Researcher: The target is a DUF305 domain-containing protein.

Target sequence: MKITNSLFVILMLSLPAISAEHSEMKMSDISSSASSSSSSSSQEYMSGMKGMHDKMMAAVKESDPDKAFAKGMVAHHEGAIAMAETELKYGKDPEMRKLAQDIIKAQKGEIEQMNTWLGNQK

Starting minibinder: MKKLTDKEKLLMELNELRFFQTGFAEWFEEKYTRKTGDAKKVKKIIKKFLKFFDRFFKFMLKIIEKMN

Modelled complex:
């Protein structure tokens, strides 16, 4: 059985409420992290994940499935690249740095393709 | 009083993002299959979504594991 459009939309619209309750616990944690070094990398990763989520949510507002696919994948790839760039900025682990470079290379090409396609649409 | 660490906060955000991305893929599969009538093609596209989401999720888990 598949989730209907109504159930999917309700789930997407109710995410902010779940996040608000979740965010209250995070606000407590943010206060605590002020006393322990809150790393710049952690803050960048948090910001990057929020950015990816927000951009992908915008894509689900598209009524055209082809545009929703392209916008959703561009948003995902931009967010993944941002995370990989944060790893290259702060990370020292060679395996993780190589993985980050692979992510950036592969996904930049796909972003260009999808943006070209989007630019040819109305 | 115990507070959430940076790791725990990032894991919670990542899990919510994973849940959202799964819902996005399900929504897309339903909509696009209806539009095209080509469930086989849509499933192929969904497999690409899920591969990208899984690689991203695993990458973020490894990063978060080494924090703090």
């Amino acid at each position: 059985m598949k989730i209907t459009n109504s159930l999917f939309v309700i789930l997407m619209l109710s995410l902010p409420a779940i996040s608000a309750e979740h965010s209250e616990m995070k606000m407590s944690d943010i206060s605590s992290s002020a006393s322990s070094s809150s790393s710049s990398s952690s803050q960048e990763y948090m910001s990057g994940m929020k950015g990816m989520h927000d951009k992908m949510m915008a894509a689900v507002k598209e009524s055209d499935p082809d545009k929703a696919f392209a916008k959703g994948m561009v948003a995902h790839h931009e967010g993944a690249i941002a995370m990989a760039e944060t790893e290259l900025k702060y990370g020292k682990d060679p395996e993780m740095r190589k993985l980050a470079q692979d992510i950036i290379k592969a996904q930049k090409g796909e972003i260009e393709q999808m943006n070209t396609w989007l630019g040819n649409q109305k | 009083m115990k507070k959430l660490t940076d790791k725990e906060k990032l894991l919670m955000e990542l899990n919510e993002l994973r849940f959202f991305q799964t819902g996005f893929a399900e929504w897309f599969e339903e909509k696009y299959t209806r539009k095209t009538g080509d469930a086989k093609k849509v499933k192929k596209i969904i497999k690409k979504f899920l591969k990208f989401f899984d690689r991203f999720f695993k990458f973020m888990l490894k990063i978060i594991e080494k924090m703090n």

Modeller: All structures and binding effects here are computed, not measured.

Researcher: What happens with F52K and M67N?

Modeller: Binder Phe52 lies against target Met73, His77 and Glu110, and binder Met67 against target Tyr45. Predicted affinity is essentially unchanged, so the starting design remains the parent sequence. The binder repositions, with Lys52 forming a salt bridge to target Glu110 and Asn67 hydrogen-bonding to target Glu87, perhaps offsetting lost hydrophobic contact.

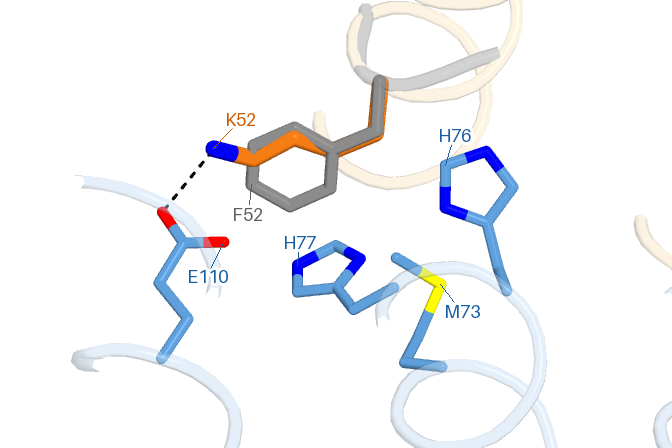
F52K, with the old side chain gray, the new one orange, and target Met73, His77 and Glu110 blue. Here and below, any dashes link polar atoms that lie close in one sampled model; a bond that most other predictions lack is treated as absent in the text.

Researcher: And F49M with F56V, in the second helix?

Modeller: Binder Phe49 touches target Phe69 and Met73; binder Phe56 touches target Met52, Ala80 and Met83. This variant strongly outperforms in silico and becomes the parent sequence. The binder settles differently, its Met49 keeping the same partners and its Val56 meeting target His76 and Ala80. Either substitution could be responsible.

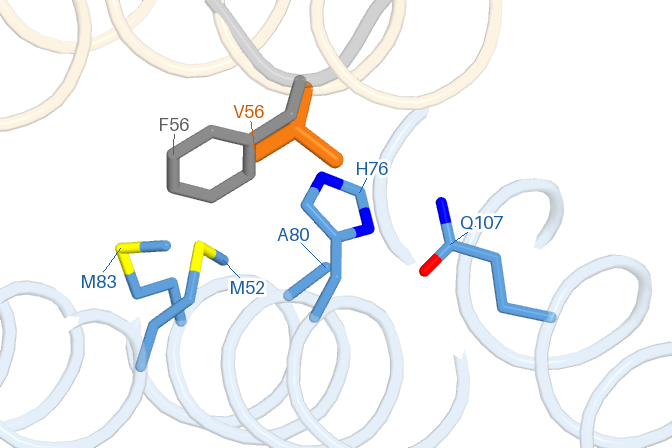
F56V beside target Met52, His76, Ala80 and Met83.

Researcher: What does the reversal, V56F, do?

Modeller: Binder Val56 sits against target His76 and Ala80. Predicted affinity increases, and Phe56 is carried forward. Its ring also reaches target Met52 and Met83, probably filling the space better. Only F49M now differs from the start, so it accounts for the earlier gain, perhaps because flexible methionine fits more easily.

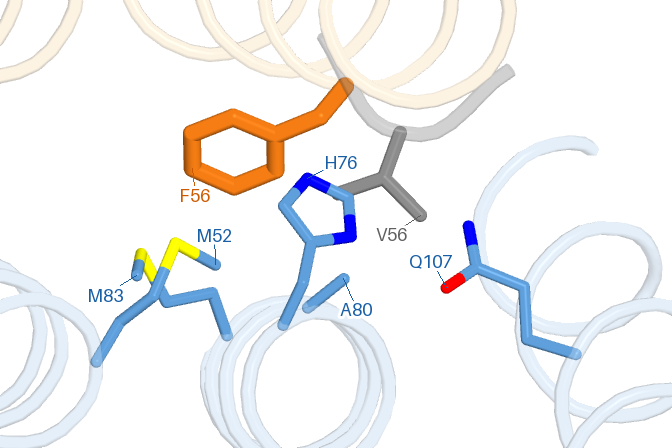
V56F among target Met52, His76, Ala80 and Met83.

Researcher: What about E26H, in the first helix?

Modeller: Binder Glu26 has no consistent partner. The substitution is computed to be neutral and is not kept. Histidine only grazes target Met12, suggesting a peripheral position.

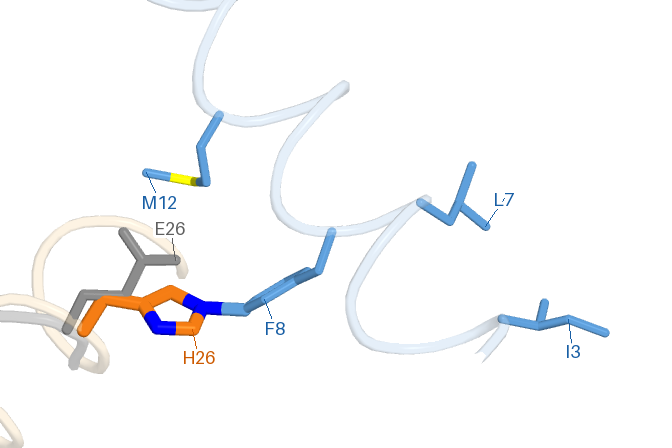
E26H near target Phe8 and Met12.

Researcher: And F19M?

Modeller: In the parent sequence, Phe19 makes no lasting target contact. Predicted affinity holds level, and phenylalanine stays. Methionine merely brushes target Val9, so neither residue seems to contribute much.

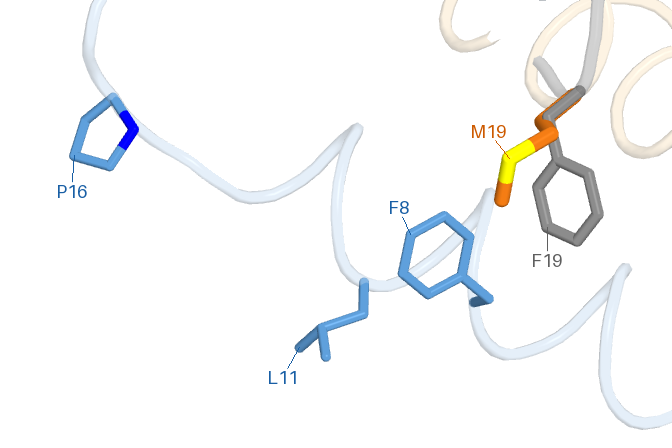
F19M near target Phe8, Leu11 and Pro16.

Researcher: How do K31L and R55S fare together?

Modeller: Binder Lys31 hydrogen-bonds to the backbone of target Val60. Binder Arg55 touches target Ile103 and Gln107 and forms a salt bridge with Glu110. The pair is computed to be favorable, and both enter the parent sequence. Leu31 rests on target Pro65, Ser55 has no regular partner, and binder Phe24 and Trp27 gain target Ala59 and Ala68, respectively. Better nonpolar packing may outweigh the lost salt bridge.

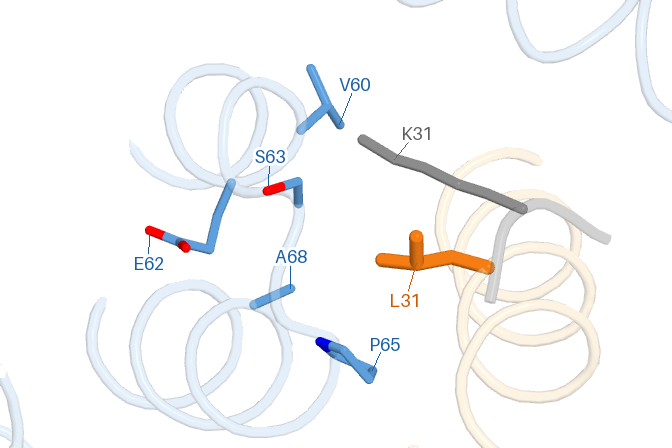
K31L beside target Val60, Pro65 and Ala68.

Researcher: What follows from L31F?

Modeller: Binder Leu31 contacts target Pro65. Predicted affinity decreases sharply, so leucine stays. Phenylalanine loses that contact and only skims target Glu62, suggesting that shape matters as well as hydrophobicity.

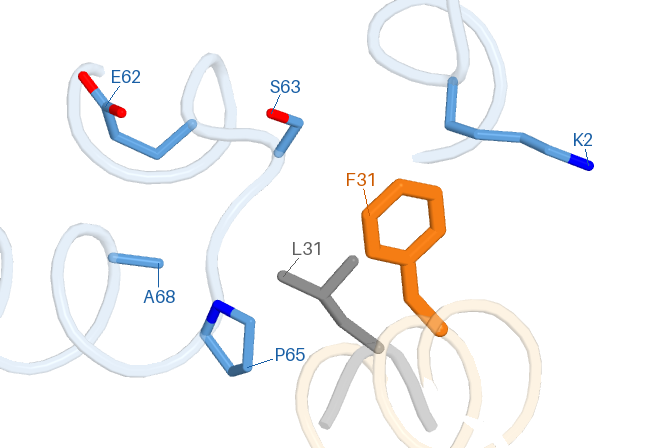
L31F near target Glu62, Ser63 and Pro65.

Researcher: And L31K?

Modeller: This replaces the same leucine on target Pro65 while keeping binder Ser55. It greatly underperforms in silico and is dropped. Lysine hardly reaches target Glu62 and Ser63 and misses the proline. That points to Leu31, rather than Ser55, as the source of the pair's gain.

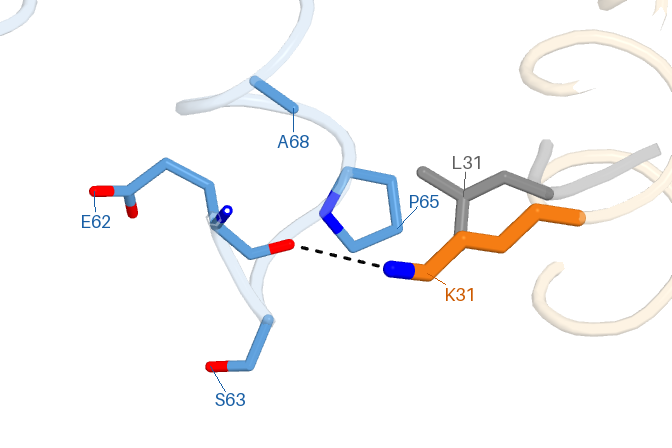
L31K near target Glu62, Ser63 and Pro65.

Researcher: What about D6Y with E30V?

Modeller: Binder Asp6 hydrogen-bonds to target Ser38, Ser39 and Ser42, while binder Glu30 has no stable partner. The variant is computed to be highly unfavorable, leaving the parent sequence intact. Tyr6 hydrogen-bonds only to target Ser39, and Val30 meets target Asn5. A thinner hydrogen-bond network may be the cause, though the substitutions are not separated.

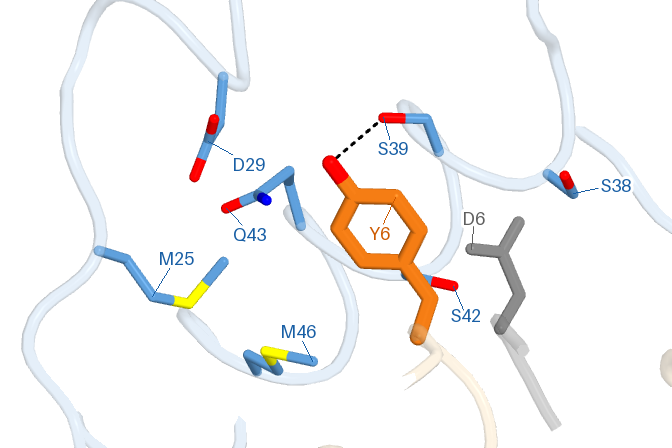
D6Y beside target Ser38, Ser39 and Ser42.

Researcher: What does F24S do?

Modeller: Binder Phe24 nestles against target Met56, Ala59 and Val60. Predicted affinity decreases steeply, and the variant is discarded. Serine holds none of these contacts, and binder Trp27 and Leu31 lose target Ala68 and Pro65, respectively. The ring apparently steadies its neighbors too.

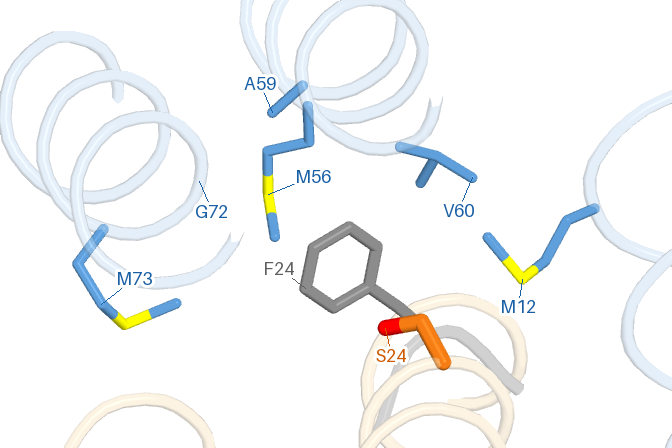
F24S facing target Met56, Ala59 and Val60.

Researcher: And E16R with F20V?

Modeller: Binder Glu16 lacks a regular contact; binder Phe20 covers target His53, Met56 and Met57. In silico the pair underperforms by a wide margin and is not kept. Both new residues touch target His53, but valine misses the methionines. That loss is a plausible cause, although arginine may contribute.

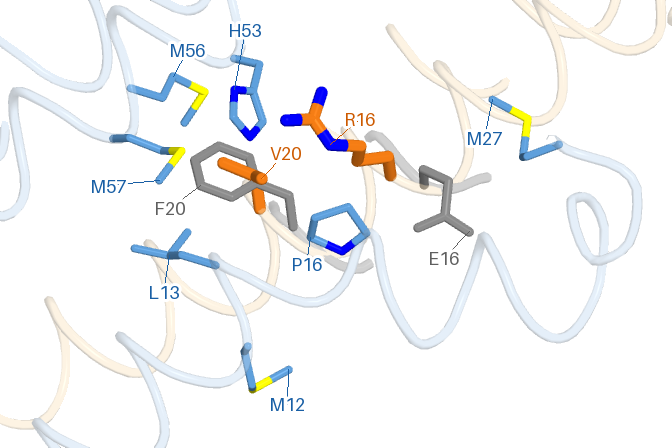
F20V and E16R near target His53, Met56 and Met57.

Researcher: How about F28L with F52T?

Modeller: Binder Phe28 meets target Pro65, Ala68 and Phe69; binder Phe52 meets target Met73, His77 and Glu110. Predicted affinity is about the same, so the parent sequence stands. In an altered binding position, Leu28 retains target Pro65 and Phe69, and Thr52 retains target Met73. Neither ring appears essential.

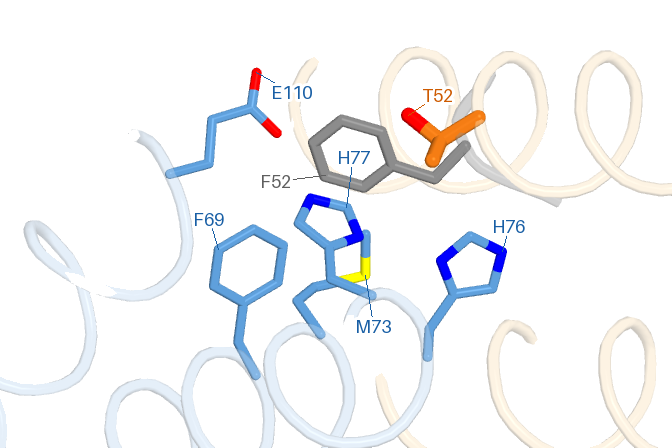
F52T beside target Met73, His77 and Glu110.

Researcher: What happens with L10H and E30Q?

Modeller: Binder Leu10 lies against target Ser42, Tyr45 and Met46, whereas binder Glu30 is unengaged. This combination is computed to be strongly unfavorable and is dropped. Gln30 remains unengaged, His10 loses target Met46, and the binder moves, its Asp6 losing target Ser38. A polar ring probably suits this patch poorly, though L10H is not isolated.

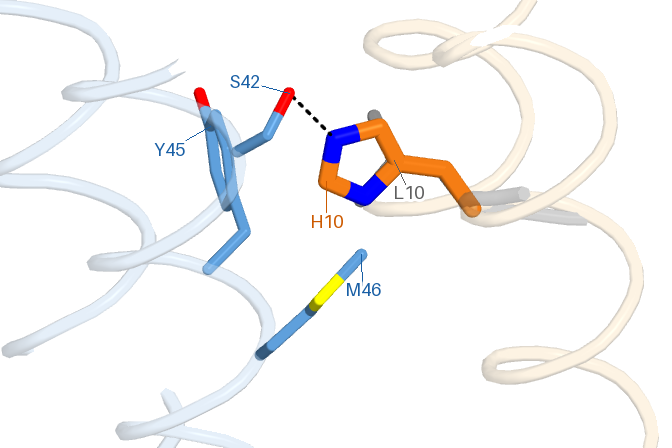
L10H against target Ser42, Tyr45 and Met46.

Researcher: And E13H?

Modeller: Binder Glu13 touches target Met49. The variant roughly matches the parent sequence in silico and is not adopted. Histidine adds target Met46, apparently to little effect.

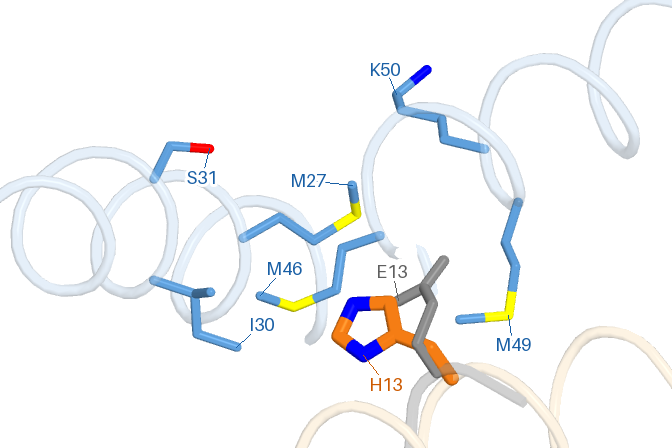
E13H near target Met46 and Met49.

Researcher: What about D6E?

Modeller: Binder Asp6 hydrogen-bonds to target Ser38, Ser39 and Ser42. There is no clear change in predicted affinity, and aspartate stays. Glutamate touches target Ser42 but loses the hydrogen bonds, so their loss alone is unlikely to explain D6Y with E30V. Charge, tyrosine's bulk or the valine could matter instead.

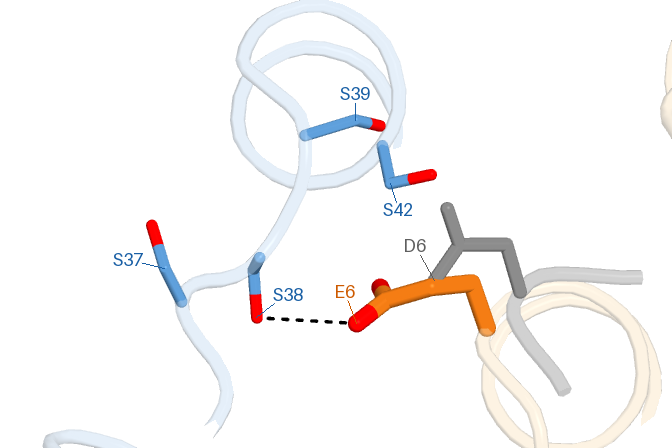
D6E beside target Ser38, Ser39 and Ser42.

Researcher: How do E13W and F28Y compare with the parent sequence?

Modeller: Binder Glu13 contacts target Met49, and binder Phe28 contacts target Pro65, Ala68 and Phe69. The pair is computed to be neutral and is not retained. Trp13 spreads across target residues including Met25, Met27, Ile30 and Met46, while Tyr28 adds a hydrogen bond to the backbone of target Pro65. Losses elsewhere may cancel these additions, but the contacts give no clear explanation.

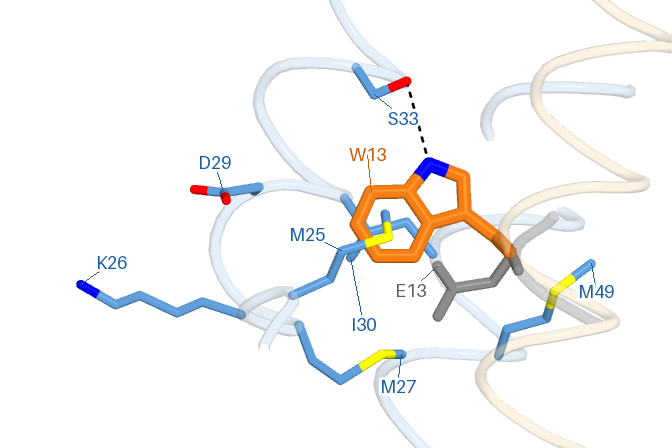
E13W near target Met25, Met27, Ile30 and Met49.

Researcher: And F20T with F53Q?

Modeller: Binder Phe20 covers target His53, Met56 and Met57; binder Phe53 lies against target Met56, Met73 and His76. Predicted affinity decreases greatly, and neither substitution is kept. Thr20 hydrogen-bonds to target His53 and still touches Met57 but loses Met56, while Gln53 only grazes the former ring's partners. Uncovering target Met56 is a likely cost, though either substitution could dominate.

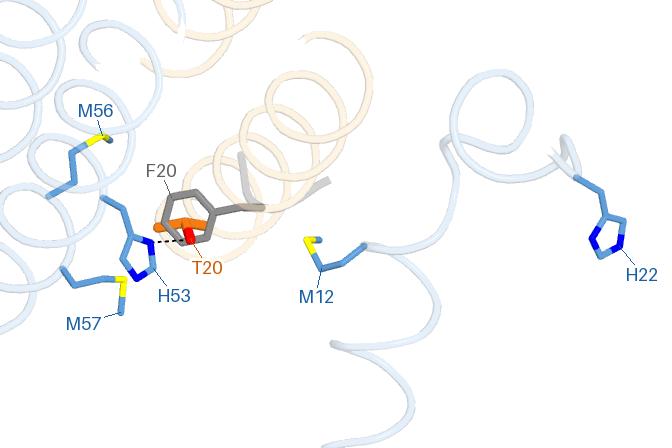
F20T beside target His53, Met56 and Met57.

Researcher: Which design comes out best overall?

Modeller: The variant carrying K31L, F49M and R55S, which far outperforms the start in silico and has a confidently predicted interface.

Final sequence: MKKLTDKEKLLMELNELRFFQTGFAEWFEELYTRKTGDAKKVKKIIKKMLKFFDSFFKFMLKIIEKMN

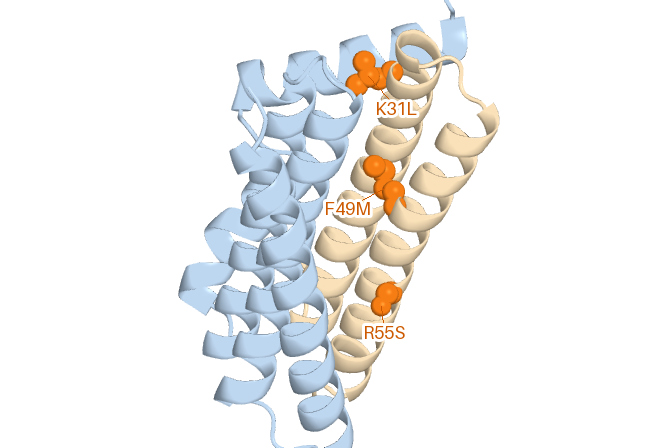
The final complex, with the target pale blue, the binder pale orange, and the substituted side chains as orange spheres.

Researcher: What does this target want from a binder?

Modeller: The predictions favor well-fitted hydrophobic side chains along its methionine-rich helices. The clearest cases are binder Phe24 against target Met56, Ala59 and Val60; binder Leu31 on target Pro65; binder Met49 against target Phe69 and Met73; and binder Phe56 across target Met52, Ala80 and Met83. Paired substitutions suggest, less firmly, keeping binder Leu10, Phe20 and Phe53, with either acidic residue at position 6.

They disfavor serine at binder position 24, valine at 56, lysine at 31, and phenylalanine at 31 or 49, so size must suit each site. Binder positions 13, 19, 26, 28, 52 and 67 tolerate the substitutions tried, and extra contacts there bring no clear predicted gain.